Researcher: The target is a site-specific integrase from Eubacteriales: MPQVWSPEEIDKILAVIDTANPVGRRNYAIFLLLARTGLRISDVLGLKFSNINWKENCISLSQQKTGNALSLPLSKELGMAIISYLQDGRPQSSSAFIFLSHNAPFQPLGEHNNFNPEFHKYLRRAGIAIPTKRHTGVHTIRHSFATNMLRKGTPVQDVSQILGHSNISVTETYLRVDIEHMRLCSLSLEGLL

The starting minibinder is: QKSNIFANFEKYTDEQWEEFNKIAAEIQEYYKKLEEAGGENAVQEFIDLLLKAVKEFEEKLKQ

Predicted structure:
């Protein structure tokens, strides 16, 4: 079972990232993207400058895992975090990828980077317990994003679109505990009719 | 010389952010044309122009 982090826990994780140094500025932008968009880590690390549409204020990409097209809002918060990384963090490079390794030759971060050690470091800094009987990798940020949207009343259909799922069944499977609870509540109401 | 993302987030009004986005979109269109023409360092030129626009906005905010 993936761990579900509350919105408050997510904000604590973001707050402990030290943005006074180049690696911290990079990691802040990466984790902010994960937290605010629910993107997979591989899709965040694969972002190019061409994926940012400044005219329409959106991030447009083809998901690496599925090939599905996805378009997400670019908030002021996200845009400023990316600019801050470019300004005082990103090494000089002709690479079209936004996020780079800070070890020479400063190449794009590959799909082998999962950022789990960084995430666990930030959990510990934030004083957040890391449960031993749950999955606690970076993918749990996307799981938490979707779960928290459902708990706030976002329709499953809209959550599925935001995550770029090909059908509602994939979203329901990913979040089965909360969706099963909502189905049981719905069946109870139908029993009254 | 200090650039602090947290200090600058609160300074941009939504209107200023929209104005910046128009400038960034124009720079991005220039970059697309440069890349199509086979220009070297198109990405780095885009980054340089974008950061120049940020610097000019930050200077205006200090007024």
């Amino acid at each position: 079972m993936p761990q579900v982090w509350s919105p408050e826990e997510i904000d604590k994780i973001l707050a402990v990232i030290d943005t006074a140094n180049p690696v911290g500025r990079r990691n802040y932008a990466i984790f902010l993207l994960l937290a605010r968009t629910g993107l997979r880590i591989s899709d965040v690390l694969g972002l190019k400058f061409s994926n940012i549409n400044w005219k329409e204020n959106c991030i447009s990409l083809s998901q690496q895992k599925t090939g599905n097209a996805l378009s997400l809002p670019l908030s002021k918060e996200l845009g400023m975090a990316i600019i801050s990384y470019l300004q005082d963090g990103r090494p000089q490079s002709s690479s079209a990828f936004i996020f780079l390794s800070h070890n020479a030759p400063f190449q794009p971060l590959g799909e082998h980077n999962n950022f789990n050690p960084e995430f666990h470091k930030y959990l510990r800094r934030a004083g957040i317990a890391i449960p031993t009987k749950r999955h606690t990798g970076v993918h749990t940020i996307r799981h938490s994003f979707a779960t928290n949207m459902l708990r706030k009343g976002t329709p499953v259909q809209d959550v599925s679109q935001i995550l770029g799922h090909s059908n509602i069944s994939v979203t329901e499977t990913y979040l089965r505990v909360d969706i099963e609870h909502m189905r049981l509540c719905s069946l109870s109401l139908e029993g009254l009719l | 010389q200090k650039s602090n993302i947290f200090a600058n987030f609160e300074k941009y009004t939504d209107e200023q952010w929209e104005e910046f986005n128009k400038i960034a979109a124009e720079i991005q269109e220039y970059y697309k044309k440069l890349e199509e023409a086979g220009g070297e360092n198109a990405v780095q030129e885009f980054i340089d122009l974008l950061l120049k626009a940020v610097k000019e906005f930050e200077e205006k905010l200090k007024q």

Modeller: Every structure and every effect on binding here is a computed prediction rather than a measurement.

Researcher: Would you call I5S/V54S affinity-enhancing, affinity-reducing or affinity-neutral?

Modeller: Affinity-reducing, as predicted, so the starting binder remains the working design. In helix 1, I5 only grazes the target, and serine adds a backbone hydrogen bond to target T19. In helix 3, V54 packs against target I83, which serine hardly reaches, and binder W17 loses I83 too. Lost hydrophobic packing may outweigh the new bond, though this candidate cannot separate the edits.

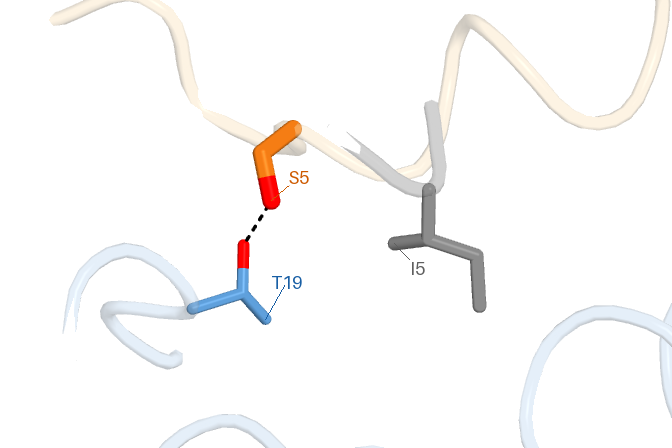
I5S near target T19, with the old binder laid onto the new pose; close-ups show the old side chain gray, the new one orange and target residues blue. Dashes in these pictures mark polar contacts in a single prediction; the text follows the consensus of the predictions, so the two can differ.

Researcher: Does A25G/Q44D damage the interface?

Modeller: No, it likely benefits binding, and both edits enter the working design. Glycine in helix 2 gives up most of alanine's contact with target W54 and K55. In helix 3, glutamine's hydrogen bond to the backbone of target S93 gives way to aspartate resting against S94. These contacts don't explain the gain, and neither edit can be credited alone.

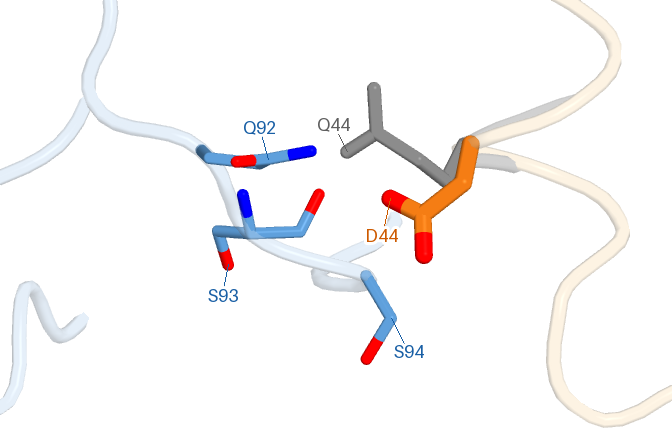
Q44D beside target Q92, S93 and S94.

Researcher: For binding, is L50A an upgrade or a downgrade?

Modeller: A large predicted downgrade, so leucine stays. L50, in helix 3, only brushes target W54 and L86, yet with alanine the binder has no reliable placement. Perhaps the leucine supports the binder's own helical packing.

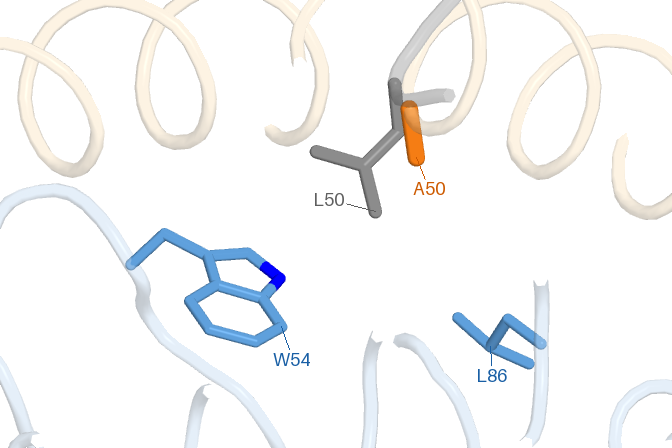
L50A with target W54 and L86.

Researcher: Does the F6L candidate bind more tightly than the working design?

Modeller: Yes, more tightly in the prediction, and it is carried forward. In helix 1, phenylalanine lies against target Y28, A81 and S84; leucine keeps the first two and trades S84 for T19. Binder I5 also gains target M80, and binder F9 gains K76 and E77. A smaller hydrophobic side chain may let the whole helix settle better.

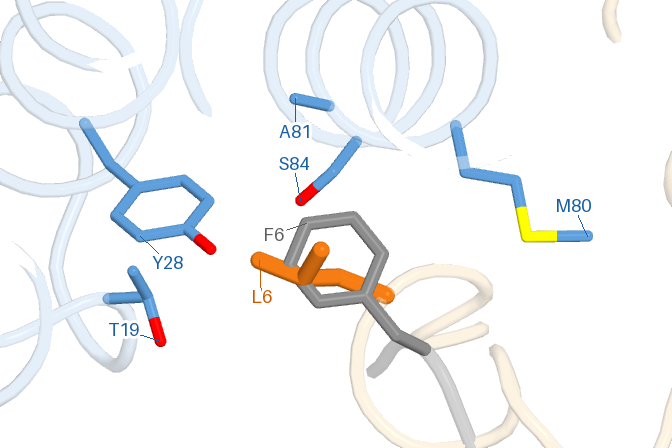
F6L among target T19, Y28, M80, A81 and S84.

Researcher: Rate I47W as positive, negative or null for affinity.

Modeller: Strongly negative, most likely, and it is dropped. I47, in helix 3, sits against target F49, whereas tryptophan leaves the binding pose uncertain. The double ring is probably too bulky for that spot.

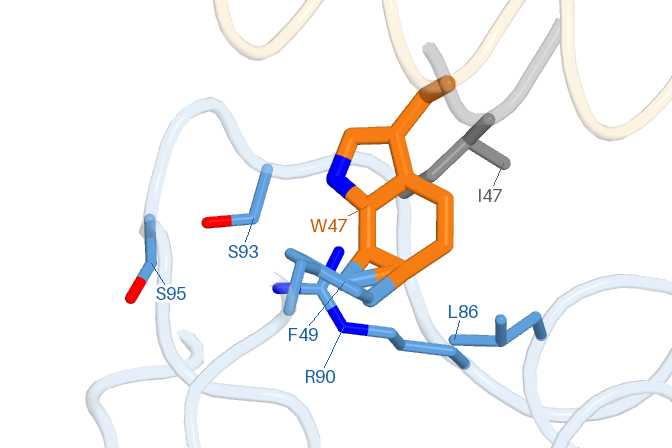
I47W with target F49, L86, R90, S93 and S95.

Researcher: Which binds more strongly, A24W/F46M or the working design?

Modeller: The working design, by a wide predicted margin. In helix 2, alanine touches target W54, and tryptophan extends to I83 and L86 as well. In helix 3, methionine retains phenylalanine's contact with target F49. Binder D44 even gains a hydrogen bond to the backbone of target S94. Added contact evidently guarantees nothing: crowding at 24 or the missing ring at 46 could be responsible.

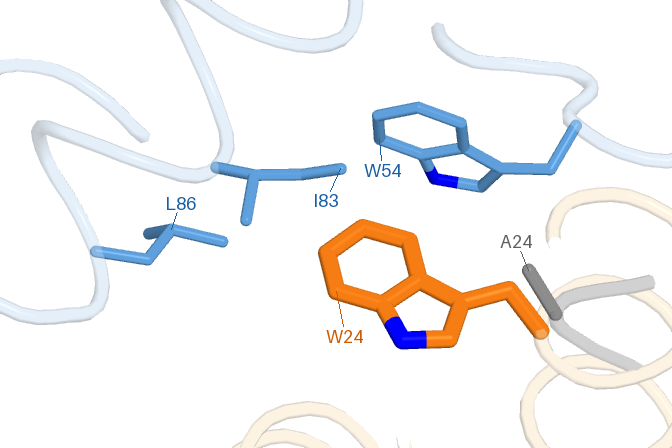
A24W with target W54, I83 and L86.

Researcher: How would you categorise F46Y?

Modeller: Affinity-neutral in the prediction, so phenylalanine stays. Tyrosine preserves the ring against target F49 and adds a hydrogen bond to W54. However, binder Q28 loses its bond to the W54 backbone, and binder I5 and L6 lose target I83 and Y28 respectively. The gains and losses may cancel.

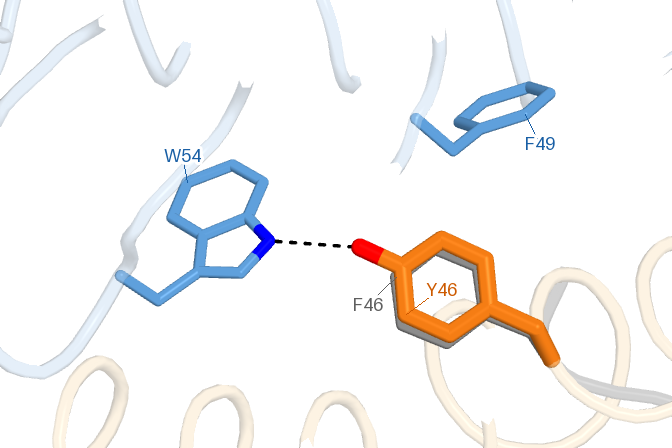
F46Y beside target F49 and W54.

Researcher: Does K2N harm the interface?

Modeller: Yes, binding likely suffers, and lysine is retained. K2, in the binder's opening loop, just skims target D88, and asparagine makes no lasting contact. Binder I5 also slips off target I83. The effect may be indirect, since position 2 touches so little.

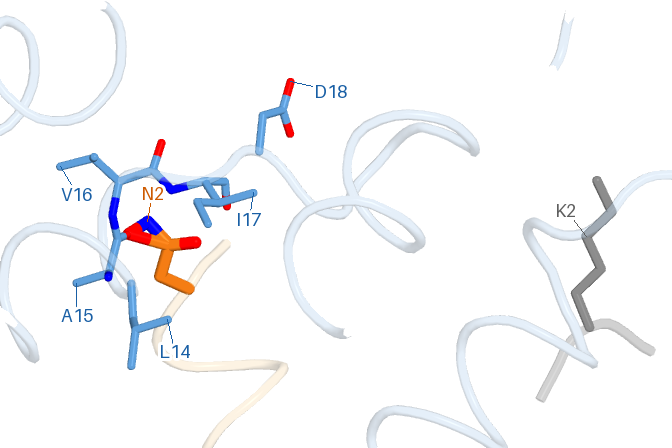
K2N with target L14, A15, V16, I17 and D18, the old binder laid onto the new pose.

Researcher: Is Y12R an upgrade or a downgrade?

Modeller: A steep predicted downgrade, so it is discarded. Y12, in the loop between helices 1 and 2, makes a backbone hydrogen bond to target K76 and packs on M80. Arginine keeps only the bond, while binder I5 loses M80 and binder F9 loses K76 and E77. The ring may help organise this region, and a positive charge may sit poorly near K76.

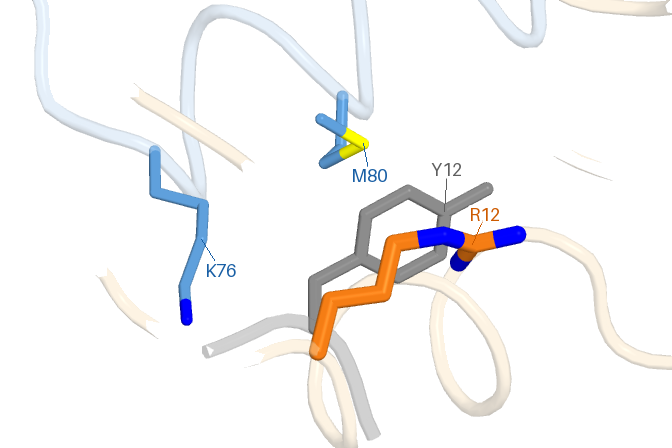
Y12R beside target K76 and M80.

Researcher: Does Q28E/L51E bind more tightly than the working design?

Modeller: No, it is predicted to bind far less tightly and is set aside. Q28, in helix 2, hydrogen bonds to the backbone of target F49, I52 and W54; glutamate merely leans on W54. L51, in helix 3, packs against target L86 and Q87; glutamate scarcely reaches Q87. A new salt bridge between binder E29 and target K55 doesn't compensate. Either edit could hurt, as glutamate lacks both glutamine's hydrogen bond donor and leucine's hydrophobic surface.

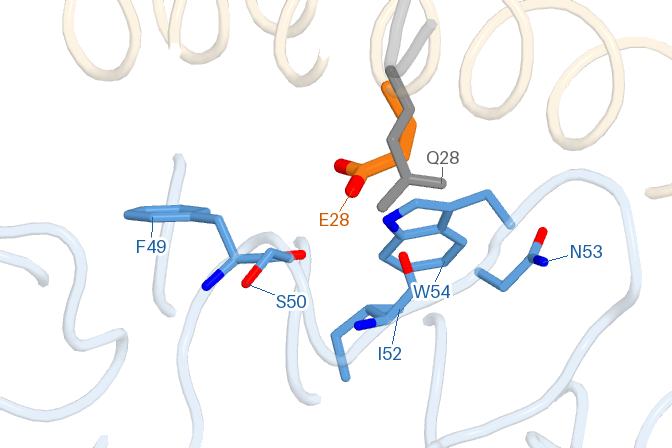
Q28E with target F49, S50, I52, N53 and W54.

Researcher: Is V54A positive, negative or null for affinity?

Modeller: Negative, most likely, so valine stays. Like serine earlier, alanine barely reaches target I83, and binder W17 again loses that contact, although binder L50 picks it up. This time the edit stands alone, which suggests valine's bulk helps seal the hydrophobic patch.

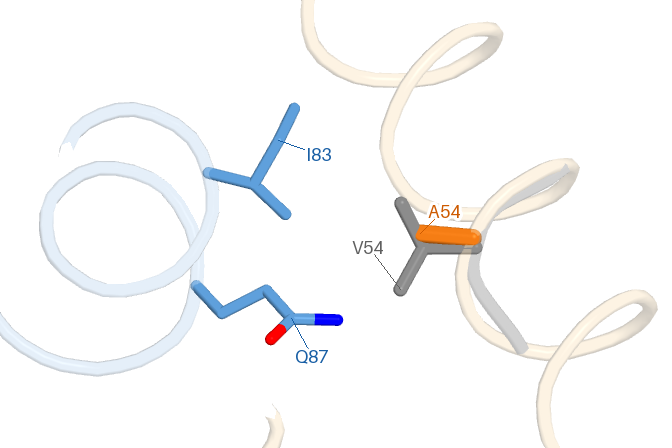
V54A near target I83 and Q87.

Researcher: Rank F46N against the working design.

Modeller: The working design appears much stronger and stands. With a small polar amide replacing the ring against target F49, no dependable pose emerges. Given that tyrosine is tolerated, this position seems to need a large, mostly nonpolar side chain.

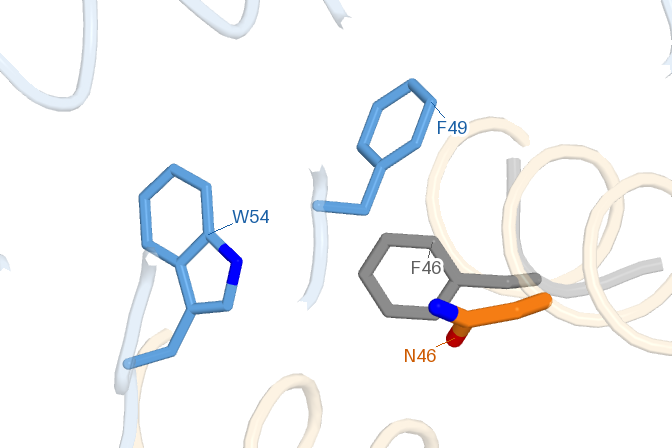
F46N with target F49 and W54.

Researcher: Which category does Y12W fall into?

Modeller: Affinity-neutral, as modelled, so tyrosine remains. Tryptophan keeps both the backbone hydrogen bond to target K76 and the packing on M80. Unlike arginine, another aromatic residue seems able to fill this loop position.

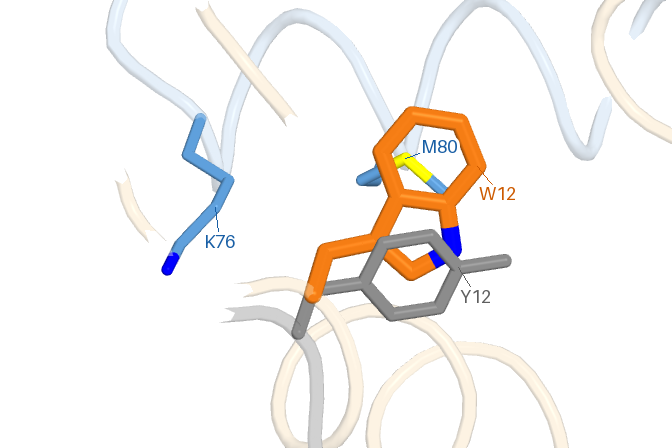
Y12W beside target K76 and M80.

Researcher: Does F9M damage the interface?

Modeller: No, binding likely improves, and it joins the working design. In helix 1, methionine preserves phenylalanine's packing on target K76, E77 and M80 and adds a backbone hydrogen bond to K76. Binder F57 now reaches M80 too. The flexible chain may allow a closer fit than a rigid ring.

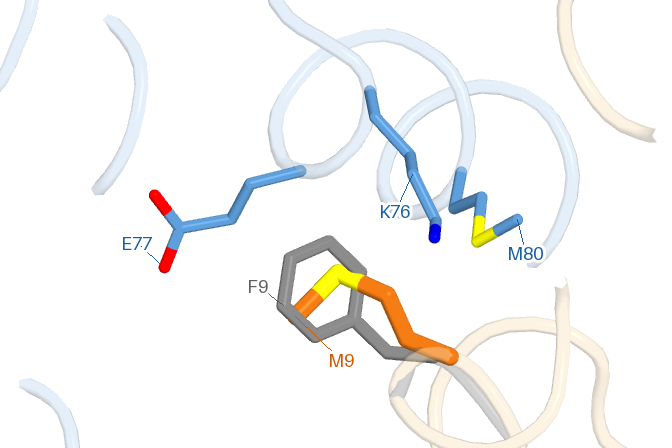
F9M with target K76, E77 and M80.

Researcher: With M9 in place, is Y12W an upgrade or a downgrade?

Modeller: Neither; it is a predicted sideways move and is not adopted. Tryptophan keeps the bond to target K76 but now loses M80. Binder I5 trades target M80 and I83 for Q87, while binder M9 gains I83. So direct contact with M80 may not be all that an aromatic residue offers here.

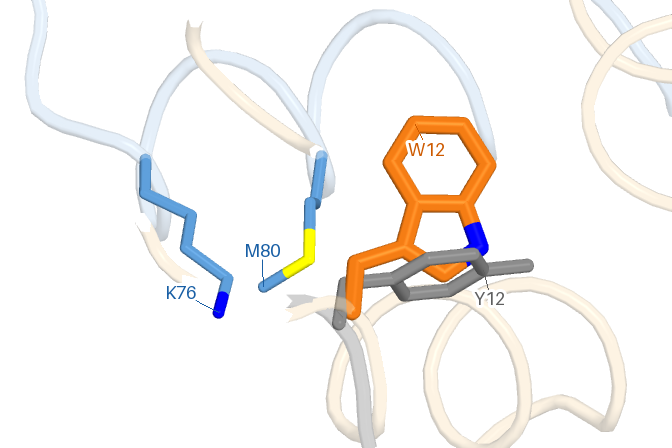
Y12W near target K76 and M80.

Researcher: Does K2R bind more tightly than the working design?

Modeller: No, less tightly in the prediction, so K2 stays. Lysine grazes target R25 and D88, whereas arginine finds no stable partner. Binder I5 loses target I83, as with asparagine, and binder L6 loses Y28 and M80. Positive charge alone seems insufficient, and the contacts don't reveal why lysine is preferred.

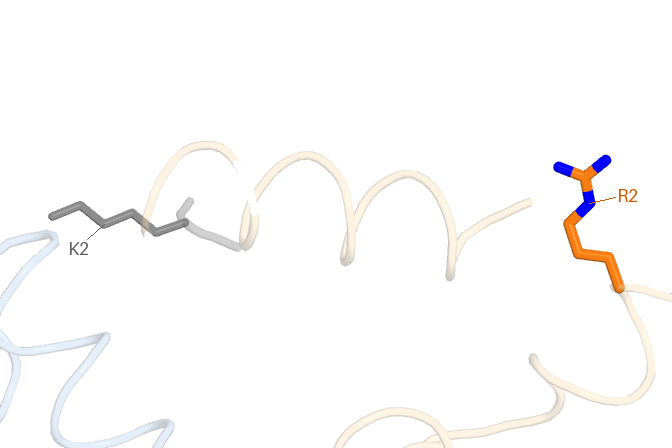
K2R, with the old binder laid onto the new pose and no target residue close enough to draw.

Researcher: Which design is best overall?

Modeller: The one carrying F6L/F9M/A25G/Q44D, which has a confidently modelled interface and is predicted to bind far better than the start: QKSNILANMEKYTDEQWEEFNKIAGEIQEYYKKLEEAGGENAVDEFIDLLLKAVKEFEEKLKQ

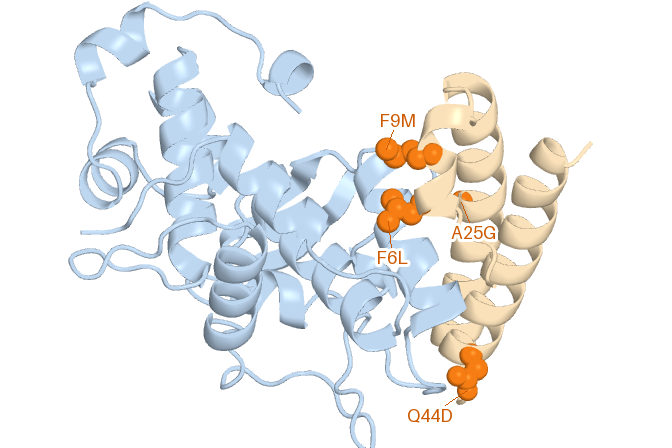
The whole final complex, with the target pale blue, the binder pale orange and side chains that differ from the start as orange spheres.

Researcher: What does this target want from a binder?

Modeller: The predictions favor closely fitted hydrophobic side chains over two patches. Around target M80 and I83, the binder uses I5, L6, M9, Y12, W17, F20, V54 and F57. Leucine at 6 and methionine at 9 beat phenylalanine, position 12 suits an aromatic ring, and 54 prefers valine to anything smaller tried. Around target F49, W54 and L86, it uses A24, V43, F46, I47 and L51, with phenylalanine or tyrosine at 46 and L50 apparently in support.

Polar anchors complete the modelled interface: binder Q28 bonds to the target backbone, D14 pairs with target K76, N21 with N57, and E58 with Q87. Of these, only Q28 is edited, and never alone.

The predictions argue against tryptophan at 47, alanine at 50, asparagine at 46, arginine at 12, and either replacement for K2. They also disfavor A24W/F46M and Q28E/L51E as pairs. An extra hydrogen bond or salt bridge is not expected to rescue a design whose packing has been disturbed.